Target: GGDEF domain-containing protein, from Actinomycetota (the sequence may be one domain of it)

Target sequence: MEERLTYRGHENTLFSHDGIHDSQTHLAAPTYFYEQLKQEIALSDRTGEMFSLIRVIFNRSNNEGESVEAKIGAADILYFSEALKDLTRKQDCVARVGVNECVILVRARASNVEALLSRLLHSHKLTVENTLQISCATVEFAPGEKALTILNRLDAMSLSTR

Starting binder, a nanobody, numbered sequentially along the chain: QVQLQESGGGLVQAGGSLRLSCAKSGRTRRHSRAGWFRQAPGKEREFVAAIILYIGVANYADSVKGRFTILRDKGMNTAYLQMNSLEPEDTAVYYCAASSRRGSSVSEFSFWGQGTQVTVSS

The two are predicted to dock like this:
């Protein structure tokens, strides 16, 4: 029996990139993001200016408890990527690091990050029009951290779901 | 207490392909990196590939670049190794490894599997 392609069982078919941009969404690819993160750390070490990382995960909303089989598909991916582009600035680095997961590099301290998170978590396009559920976590760069260290901190942070 | 176990090794003709998998038991804390190493008879264990599990950024030994691909297994918090265009010099015992540290040396990885034999015949 041939294995059938499903987006859950074949995440690589729903998540591919050319090392610079994600092929579906044109968001930054993981390799490009990692290089940008290293550059930002070097800049922050020199200037003292802080930056933050935001982890964002999108899932289907379970409005009635009936959509347990609802899964992230290609249309959802395009929708959340458009919402992220609309809600961020060009100087922000928005990367897709998984099927339904993005990381945002924001050259800002916690207060500016809070404003961005508030706009994202209350986005009408994500929460009303498309019923996507948003989970996120944030870390602010600590001087002396290396790229792997801050990424590990972000990955370990508890997610806040809205 | 973490145990890693490789699978997918075997005998293959030159030019062939194999995919190695790594299973993790003991349900330990999450690792930040997964890697693959190999050891040919009479040689020291050498780096093959590693990947940052959270963001999927990979690096490779020069000898396998373009032929091997390391892929995340997010469910197991480990990585597969897809080996294409295999050559007789790829013959070795292959080990999966896990780490929370940076670097590509054997000393940067704290958790190891028992190894799986890959033999490439001409």
């Amino acid at each position: 029996m041939e294995e059938r392609l499903t987006y859950r069982g074949h995440e690589n078919t729903l998540f591919s990139h050319d090392g610079i941009h994600d092929s579906q969404t044109h968001l930054a690819a993981p390799t490009y993001f990692y290089e940008q993160l290293k550059q930002e750390i070097a800049l922050s070490d020199r200037t003292g200016e802080m930056f933050s990382l935001i982890r964002v995960i999108f899932n289907r909303s379970n409005n009635e408890g009936e959509s347990v089989e609802a899964k992230i598909g290609a249309a959802d991916i395009l929708y959340f990527s458009e919402a992220l582009k609309d809600l961020t600035r060009k100087q922000d680095c928005v990367a897709r690091v998984g099927v339904n997961e993005c990381v945002i590099l924001v050259r800002a301290r916690a207060s500016n990050v809070e404003a961005l998170l508030s706009r994202l978590l209350h986005s009408h396009k994500l929460t009303v029009e498309n019923t996507l559920q948003i989970s996120c976590a944030t870390v602010e760069f600590a001087p002396g951290e290396k790229a792997l260290t801050i990424l590990n901190r972000l990955d370990a942070m508890s997610l806040s779901t809205r | 207490q973490v145990q890693l176990q490789e699978s997918g090794g075997g005998l293959v003709q030159a030019g062939g392909s194999l995919r190695l998998s790594c299973a993790k038991s003991g349900r330990t804390r999450r690792h930040s990196r997964a890697g693959w190493f190999r050891q040919a008879p009479g040689k020291e264990r050498e780096f093959v590939a590693a990947i940052i599990l959270y963001i999927g950024v990979a690096n490779y030994a020069d000898s396998v670049k373009g032929r091997f691909t390391i892929l995340r297994d997010k469910g197991m918090n480990t990585a597969y190794l897809q080996m294409n265009s295999l050559e007789p010099e790829d013959t070795a015992v292959y080990y999966c490894a896990a780490s929370s540290r940076r670097g590509s040396s054997v000393s940067e990885f704290s958790f190891w599997g028992q190894g799986t034999q890959v033999t490439v015949s001409s």

Every structure here is modelled and every outcome computed from such models, so read each statement about binding as a prediction, not a measurement.

## Design 1: S104E

This swap puts a glutamate in place of the binder's Ser104, in CDR3. The new design is superior by the score and becomes the running best. Ser104 has no steady contact with the target. Glu104 makes only light contact with the target's Lys146, Leu148 and Thr149, and the whole pose shifts a little. A likely reason for the gain is charge: a negative side chain suits a neighborhood that contains a lysine, where serine offers none.

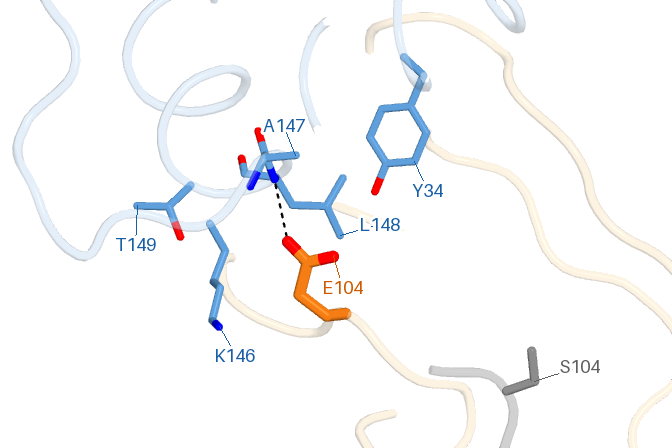
S104E with the old binder laid onto the new pose, near target residues Tyr34, Lys146, Ala147, Leu148 and Thr149; the old side chain is gray, the new one orange and the target's residues blue. Throughout, dashed lines are the polar contacts of just the one model drawn; some don't hold up in repeat predictions, and the text doesn't count them.

## Design 2: R30N

Arg30, in the binder's CDR1, becomes asparagine. Binding is predicted to weaken greatly, and the running best stays as it was. In that design Arg30 forms a salt bridge with the target's Asp155. With Asn30 the model no longer settles on a dependable pose, so there are no new contacts to read. Asparagine is polar but uncharged and shorter than arginine, so it cannot replace the salt bridge, which probably accounts for much of the loss.

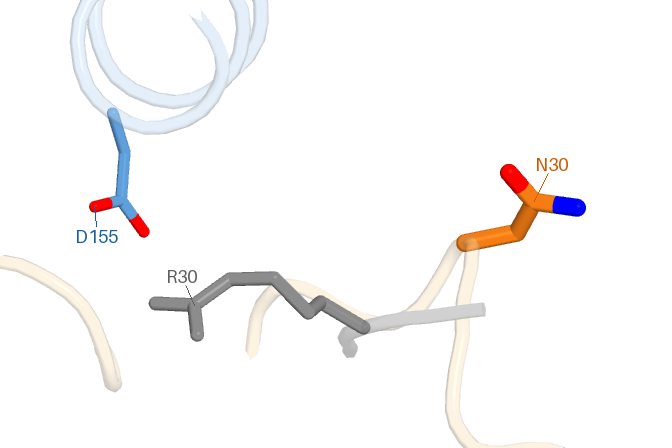
R30N, with the variant laid onto the earlier design's pose, beside target residue Asp155.

## Design 3: Y54F

The binder's Tyr54, in CDR2, loses its hydroxyl group and becomes phenylalanine. This design is predicted to bind more tightly than the running best and takes its place. Tyr54 hydrogen-bonds to the target's Arg55 and Glu101 and also lies against Val103, Leu151, Leu154 and Asp155. Phe54 gives up the hydrogen bonds and the contact with Glu101, but keeps its ring against Arg55, Val103, Leu151, Leu154 and Asp155 as the pose shifts. The inference is that a purely hydrophobic ring suits this largely greasy patch, and that the lost hydrogen bonds were worth less than they appear.

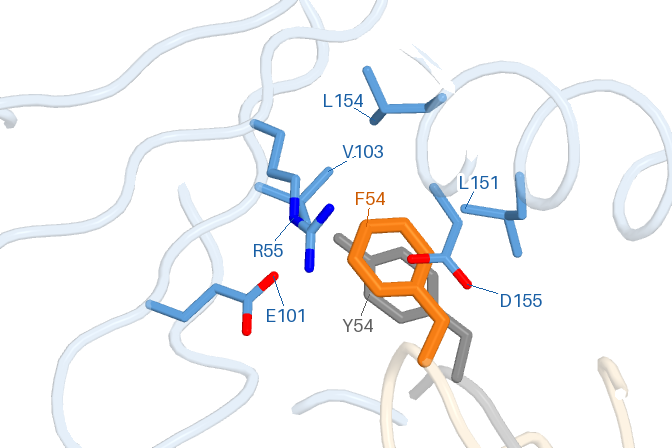
Y54F, with target residues Arg55, Glu101, Val103, Leu151, Leu154 and Asp155.

## Design 4: R102Y

Here arginine gives way to tyrosine at position 102, in the binder's CDR3. The score hardly moves, and the running best is kept. Arg102 only grazes the target's Leu148, and Tyr102 has no steady contact at all. The pose shifts, and the binder's Arg33 also lets go of Leu148. With so little contact at position 102 before or after, a near-neutral result is unsurprising.

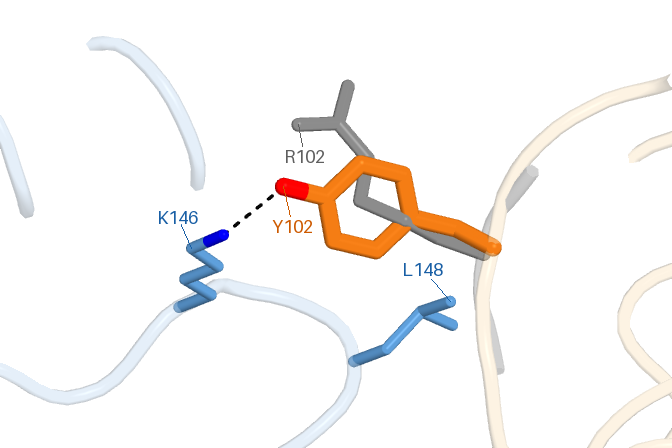
R102Y, with target residues Lys146 and Leu148.

## Design 5: I55L

Ile55, in the binder's CDR2, is exchanged for leucine, its isomer. The result is inferior by the score, and the design is not carried forward. Ile55 sits against the target's Tyr34, Val97 and Leu151. Leu55 keeps all three and adds Phe33, so the contact list does not explain the loss. The two side chains match in size and greasiness and differ only in where they branch, which suggests that shape matters at this spot.

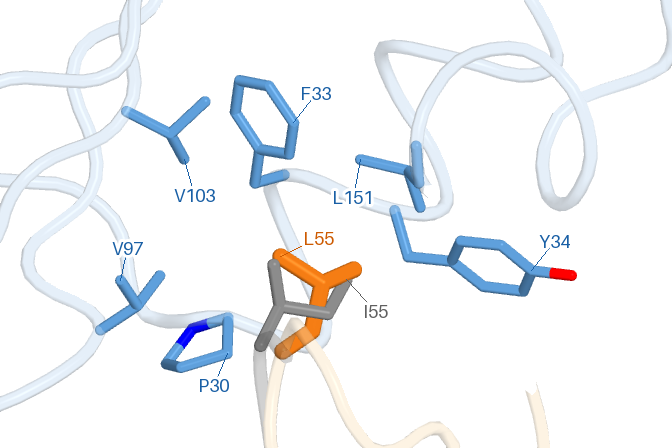
I55L, with target residues Pro30, Phe33, Tyr34, Val97, Val103 and Leu151.

## Design 6: I52T

Also in CDR2, the binder's Ile52 becomes threonine. Predicted binding is far weaker, and the running best stands. Ile52 rests against the target's Tyr34 and Leu148. Thr52 loses Tyr34 and keeps only a slight touch on Leu148, while the pose moves. Threonine is smaller and more polar than isoleucine, so it probably fills this hydrophobic contact poorly.

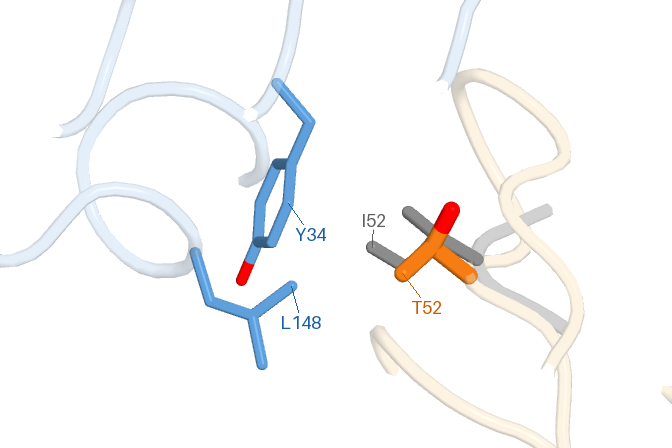
I52T, with target residues Tyr34 and Leu148.

## Design 7: S32T + I55E

Two swaps arrive together: Ser32 in CDR1 becomes threonine, and Ile55 in CDR2 becomes glutamate. The pair is predicted to bind much more weakly, and neither swap is kept. In the running best, Ser32 lightly meets the target's Leu148 and Asn152, while Ile55 lies against Tyr34, Val97 and Leu151. The variant gives no pose that can be trusted. A charged glutamate among those mostly hydrophobic neighbors is a plausible cause, but the effect of S32T cannot be separated from it.

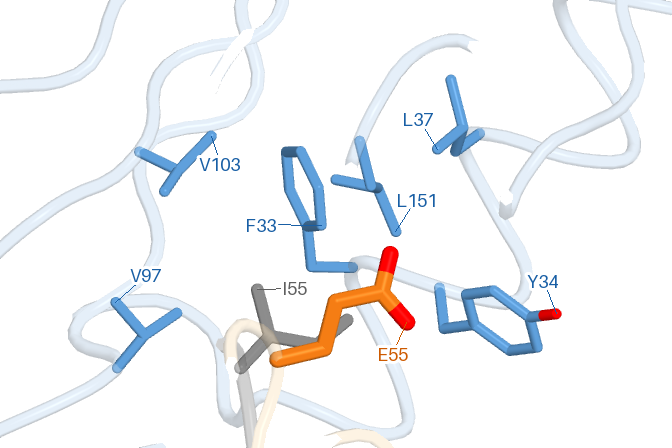
I55E, with the variant laid onto the earlier design's pose, near target residues Phe33, Tyr34, Leu37, Val97, Val103 and Leu151.

## Design 8: R33H + I52Y + F54H

This design changes Arg33 in CDR1 to histidine, and in CDR2 Ile52 to tyrosine and Phe54 to histidine. It scores far below the running best, which is retained. Before the swaps, the binder's Arg33 and Ile52 both touch the target's Leu148, Ile52 also meets Tyr34, and Phe54 covers Arg55, Val103, Leu151, Leu154 and Asp155. Afterward no reliable pose emerges. Histidine is more polar than phenylalanine and may fit that greasy patch less well, but with three changes at once the blame cannot be assigned.

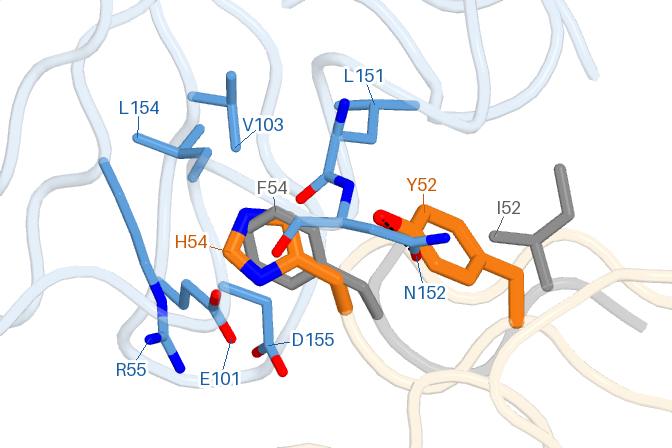
F54H and I52Y, with target residues Arg55, Glu101, Val103, Leu151, Asn152, Leu154 and Asp155.

## Design 9: F54H + V57A

Histidine appears again at position 54, this time with the binder's Val57, also in CDR2, cut back to alanine. Binding is once more predicted to be far weaker, and the running best is unchanged. Phe54 has the hydrophobic contacts described above, and Val57 sits against the target's Pro30 and Tyr34. The model finds no pose worth trusting for the variant. Both swaps reduce hydrophobic surface, which may be the common thread, though neither is tested alone.

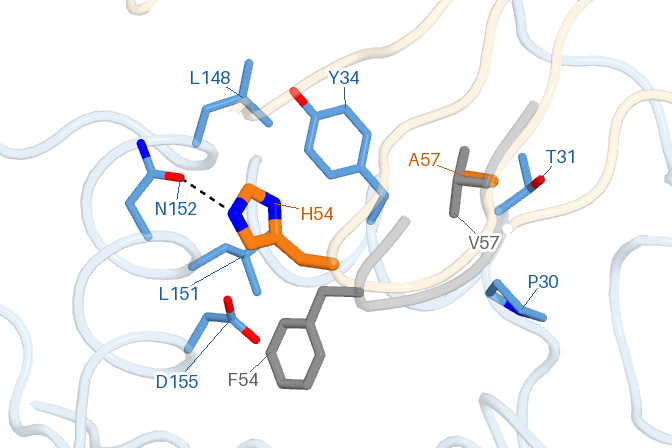
F54H and V57A, with target residues Pro30, Thr31, Tyr34, Leu148, Leu151, Asn152 and Asp155.

## Design 10: S100Y + R101K

Two neighbors in the binder's CDR3 change: Ser100 to tyrosine and Arg101 to lysine. The pair is predicted to strengthen binding, and both swaps join the running best. Their own contacts are slight: Tyr100 gains a light touch on the target's Asn152, and Lys101 brushes Leu148 just as Arg101 did. Elsewhere the binder's Glu104 now lies against the target's Tyr34. Against that, Arg33 loses Leu148, Lys74 loses its salt bridge with Glu101, and Arg30 comes near the like-charged Arg55. This mixed picture does not explain the gain, nor show which swap matters.

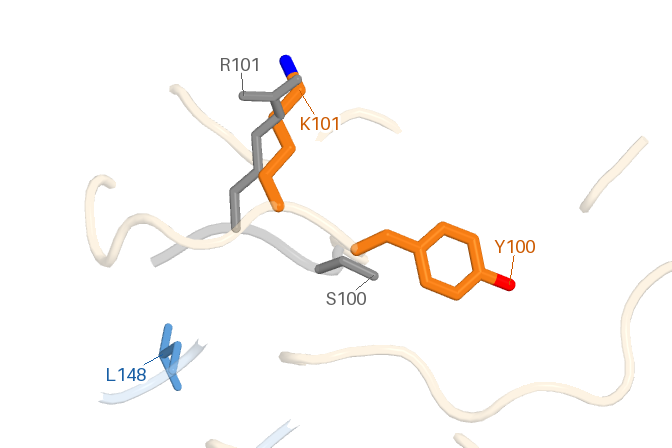
S100Y and R101K, with target residue Leu148.

## Design 11: R102Y

The swap from Design 4 returns on the new background. This time it is predicted to bind more weakly than the running best, and Arg102 stays. Arg102 now sits against the target's Thr149. Tyr102 reaches Leu148, Thr149 and Asn152, the binder's Arg33 regains Leu148, and Arg30 is no longer crowded by Arg55. On paper that is a richer interface, so the contacts do not account for the drop. The same swap was neutral before, so its effect seems to depend on the surrounding loop or the pose.

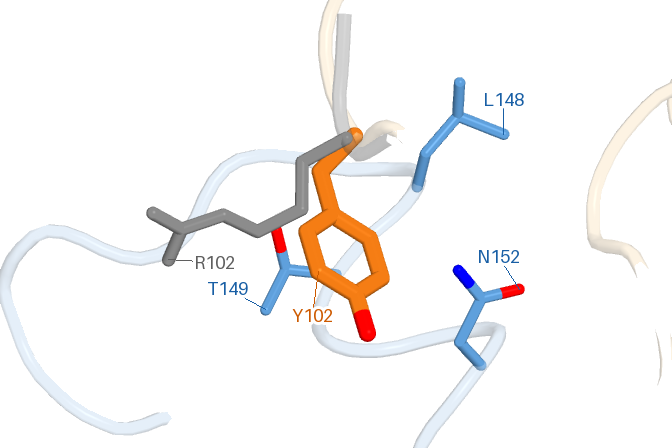
R102Y, with target residues Leu148, Thr149 and Asn152.

## Design 12: S32D + I52V + I55E

Ser32 becomes aspartate, Ile52 valine and Ile55 glutamate, all on the binder. The combination is much inferior by the score and is dropped. It replaces Ser32's light contact with the target's Leu148 and Asn152, Ile52's contact with Tyr34 and Leu148, and Ile55's with Tyr34, Val97 and Leu151. No dependable pose results. As in Design 7, a charge at position 55 faces a mostly hydrophobic surface and is a reasonable suspect, but the other two swaps could contribute.

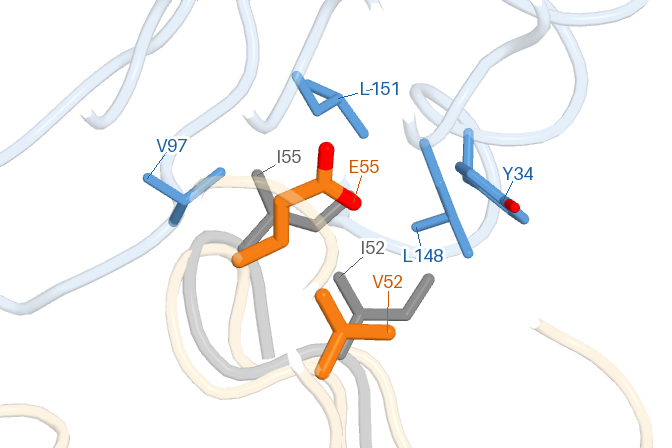
I55E and I52V, with the variant laid onto the earlier design's pose, near target residues Tyr34, Val97, Leu148 and Leu151.

## Design 13: S32K

Position 32 in the binder's CDR1 now receives a lysine, alone. Predicted binding falls sharply, and serine remains. Lys32 does form a salt bridge with the target's Asp155, but the binder's Arg30 loses its own bridge to that residue. As the pose shifts, Ile55 also leaves Tyr34, and Glu104 gives up a hydrogen bond to Tyr34. The new charge appears to replace an existing interaction rather than add one, at the expense of contacts elsewhere.

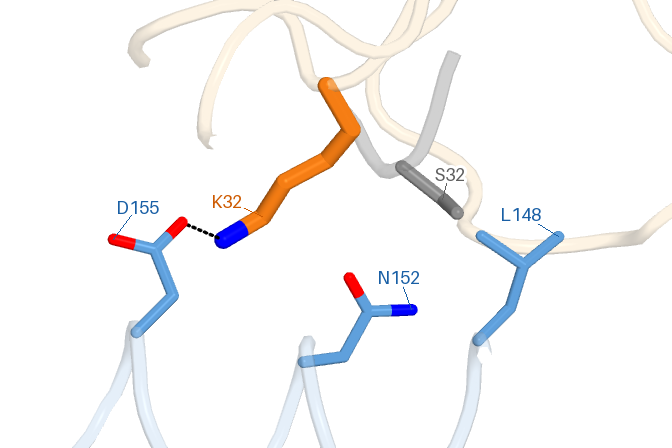
S32K, with target residues Leu148, Asn152 and Asp155.

## Design 14: I55T

Threonine replaces the binder's Ile55, with no other change. The design is predicted to bind far more weakly, and the running best holds. Ile55's contacts with the target's Tyr34, Val97 and Leu151 have no trustworthy counterpart, because the variant's pose is uncertain. Threonine is branched like isoleucine but smaller and more polar, so the likely shortfall is in hydrophobic bulk.

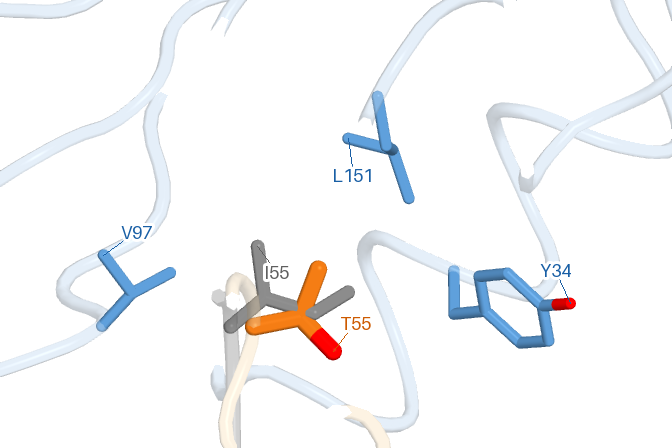
I55T, with the variant laid onto the earlier design's pose, near target residues Tyr34, Val97 and Leu151.

## Design 15: S32I + Y100S + R102F

Three binder residues change: Ser32 in CDR1 to isoleucine, and in CDR3 Tyr100 back to serine and Arg102 to phenylalanine. Together they are predicted to tighten binding, and all three are carried into the running best. Ile32 lies firmly against the target's Leu148 and Asn152, which Ser32 only grazed. Phe102 covers Leu148, Thr149 and Asn152, where Arg102 met Thr149 alone. Ser100 gives up Tyr100's light touch on Asn152, and Arg30 is no longer close to Arg55. Added hydrophobic surface around Leu148 is a likely contributor, but the three effects are not separated.

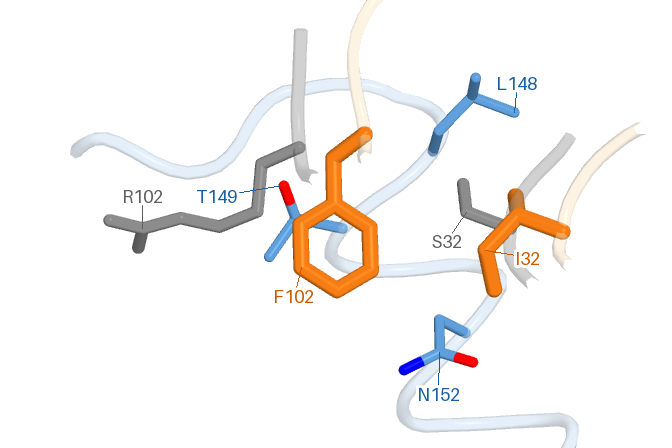
S32I and R102F, with target residues Leu148, Thr149 and Asn152.

## The best design

Design 15 is the overall best, and its predicted binding is far stronger than the starting nanobody's. It differs from the start by S32I, Y54F, R101K, R102F and S104E.

Final binder sequence: QVQLQESGGGLVQAGGSLRLSCAKSGRTRRHIRAGWFRQAPGKEREFVAAIILFIGVANYADSVKGRFTILRDKGMNTAYLQMNSLEPEDTAVYYCAASSKFGESVSEFSFWGQGTQVTVSS

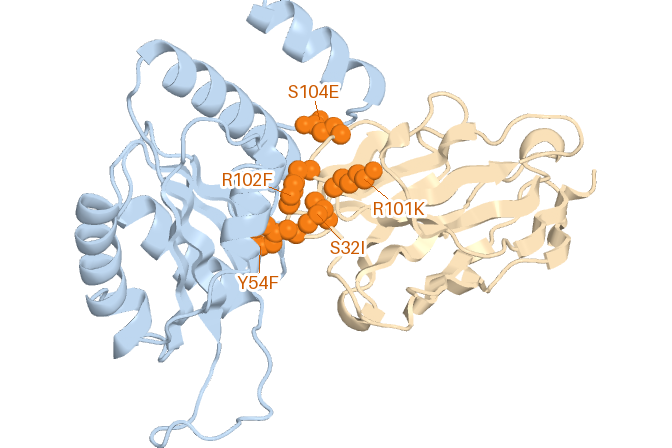
The whole final complex, with the target pale blue, the binder pale orange and the side chains that differ from the start shown as orange spheres.

## What this target wants from a binder

The predictions favor a hydrophobic core framed by a few well-placed charges. In CDR2, isoleucine at 52 and 55 meets the target's Tyr34, with Leu148 beside the first and Val97 and Leu151 beside the second. Threonine alone is far worse at either position, and even leucine is worse at 55. Phenylalanine is favored at 54, against Val103, Leu151 and Leu154. Val57 touches Pro30, Thr31 and Tyr34; its trim to alanine was tried only alongside F54H.

Around the edge, Arg30 should keep its positive charge for Asp155, and Glu104 suits the side near Lys38 and Tyr34, both of which it contacts in the final model. Arg72, in the framework, hydrogen-bonds to the backbone of Val97 and was never varied.

Isoleucine at 32 and phenylalanine at 102 look promising beside Leu148 and Asn152, but they were tested only together, along with Y100S. The predictions advise against lysine at 32 and against small, polar replacements at 52 and 55. They also cast doubt on glutamate at 55 and histidine at 54, though both appeared only in combinations. Finally, more contacts did not always mean a better score, as I55L and the second R102Y show.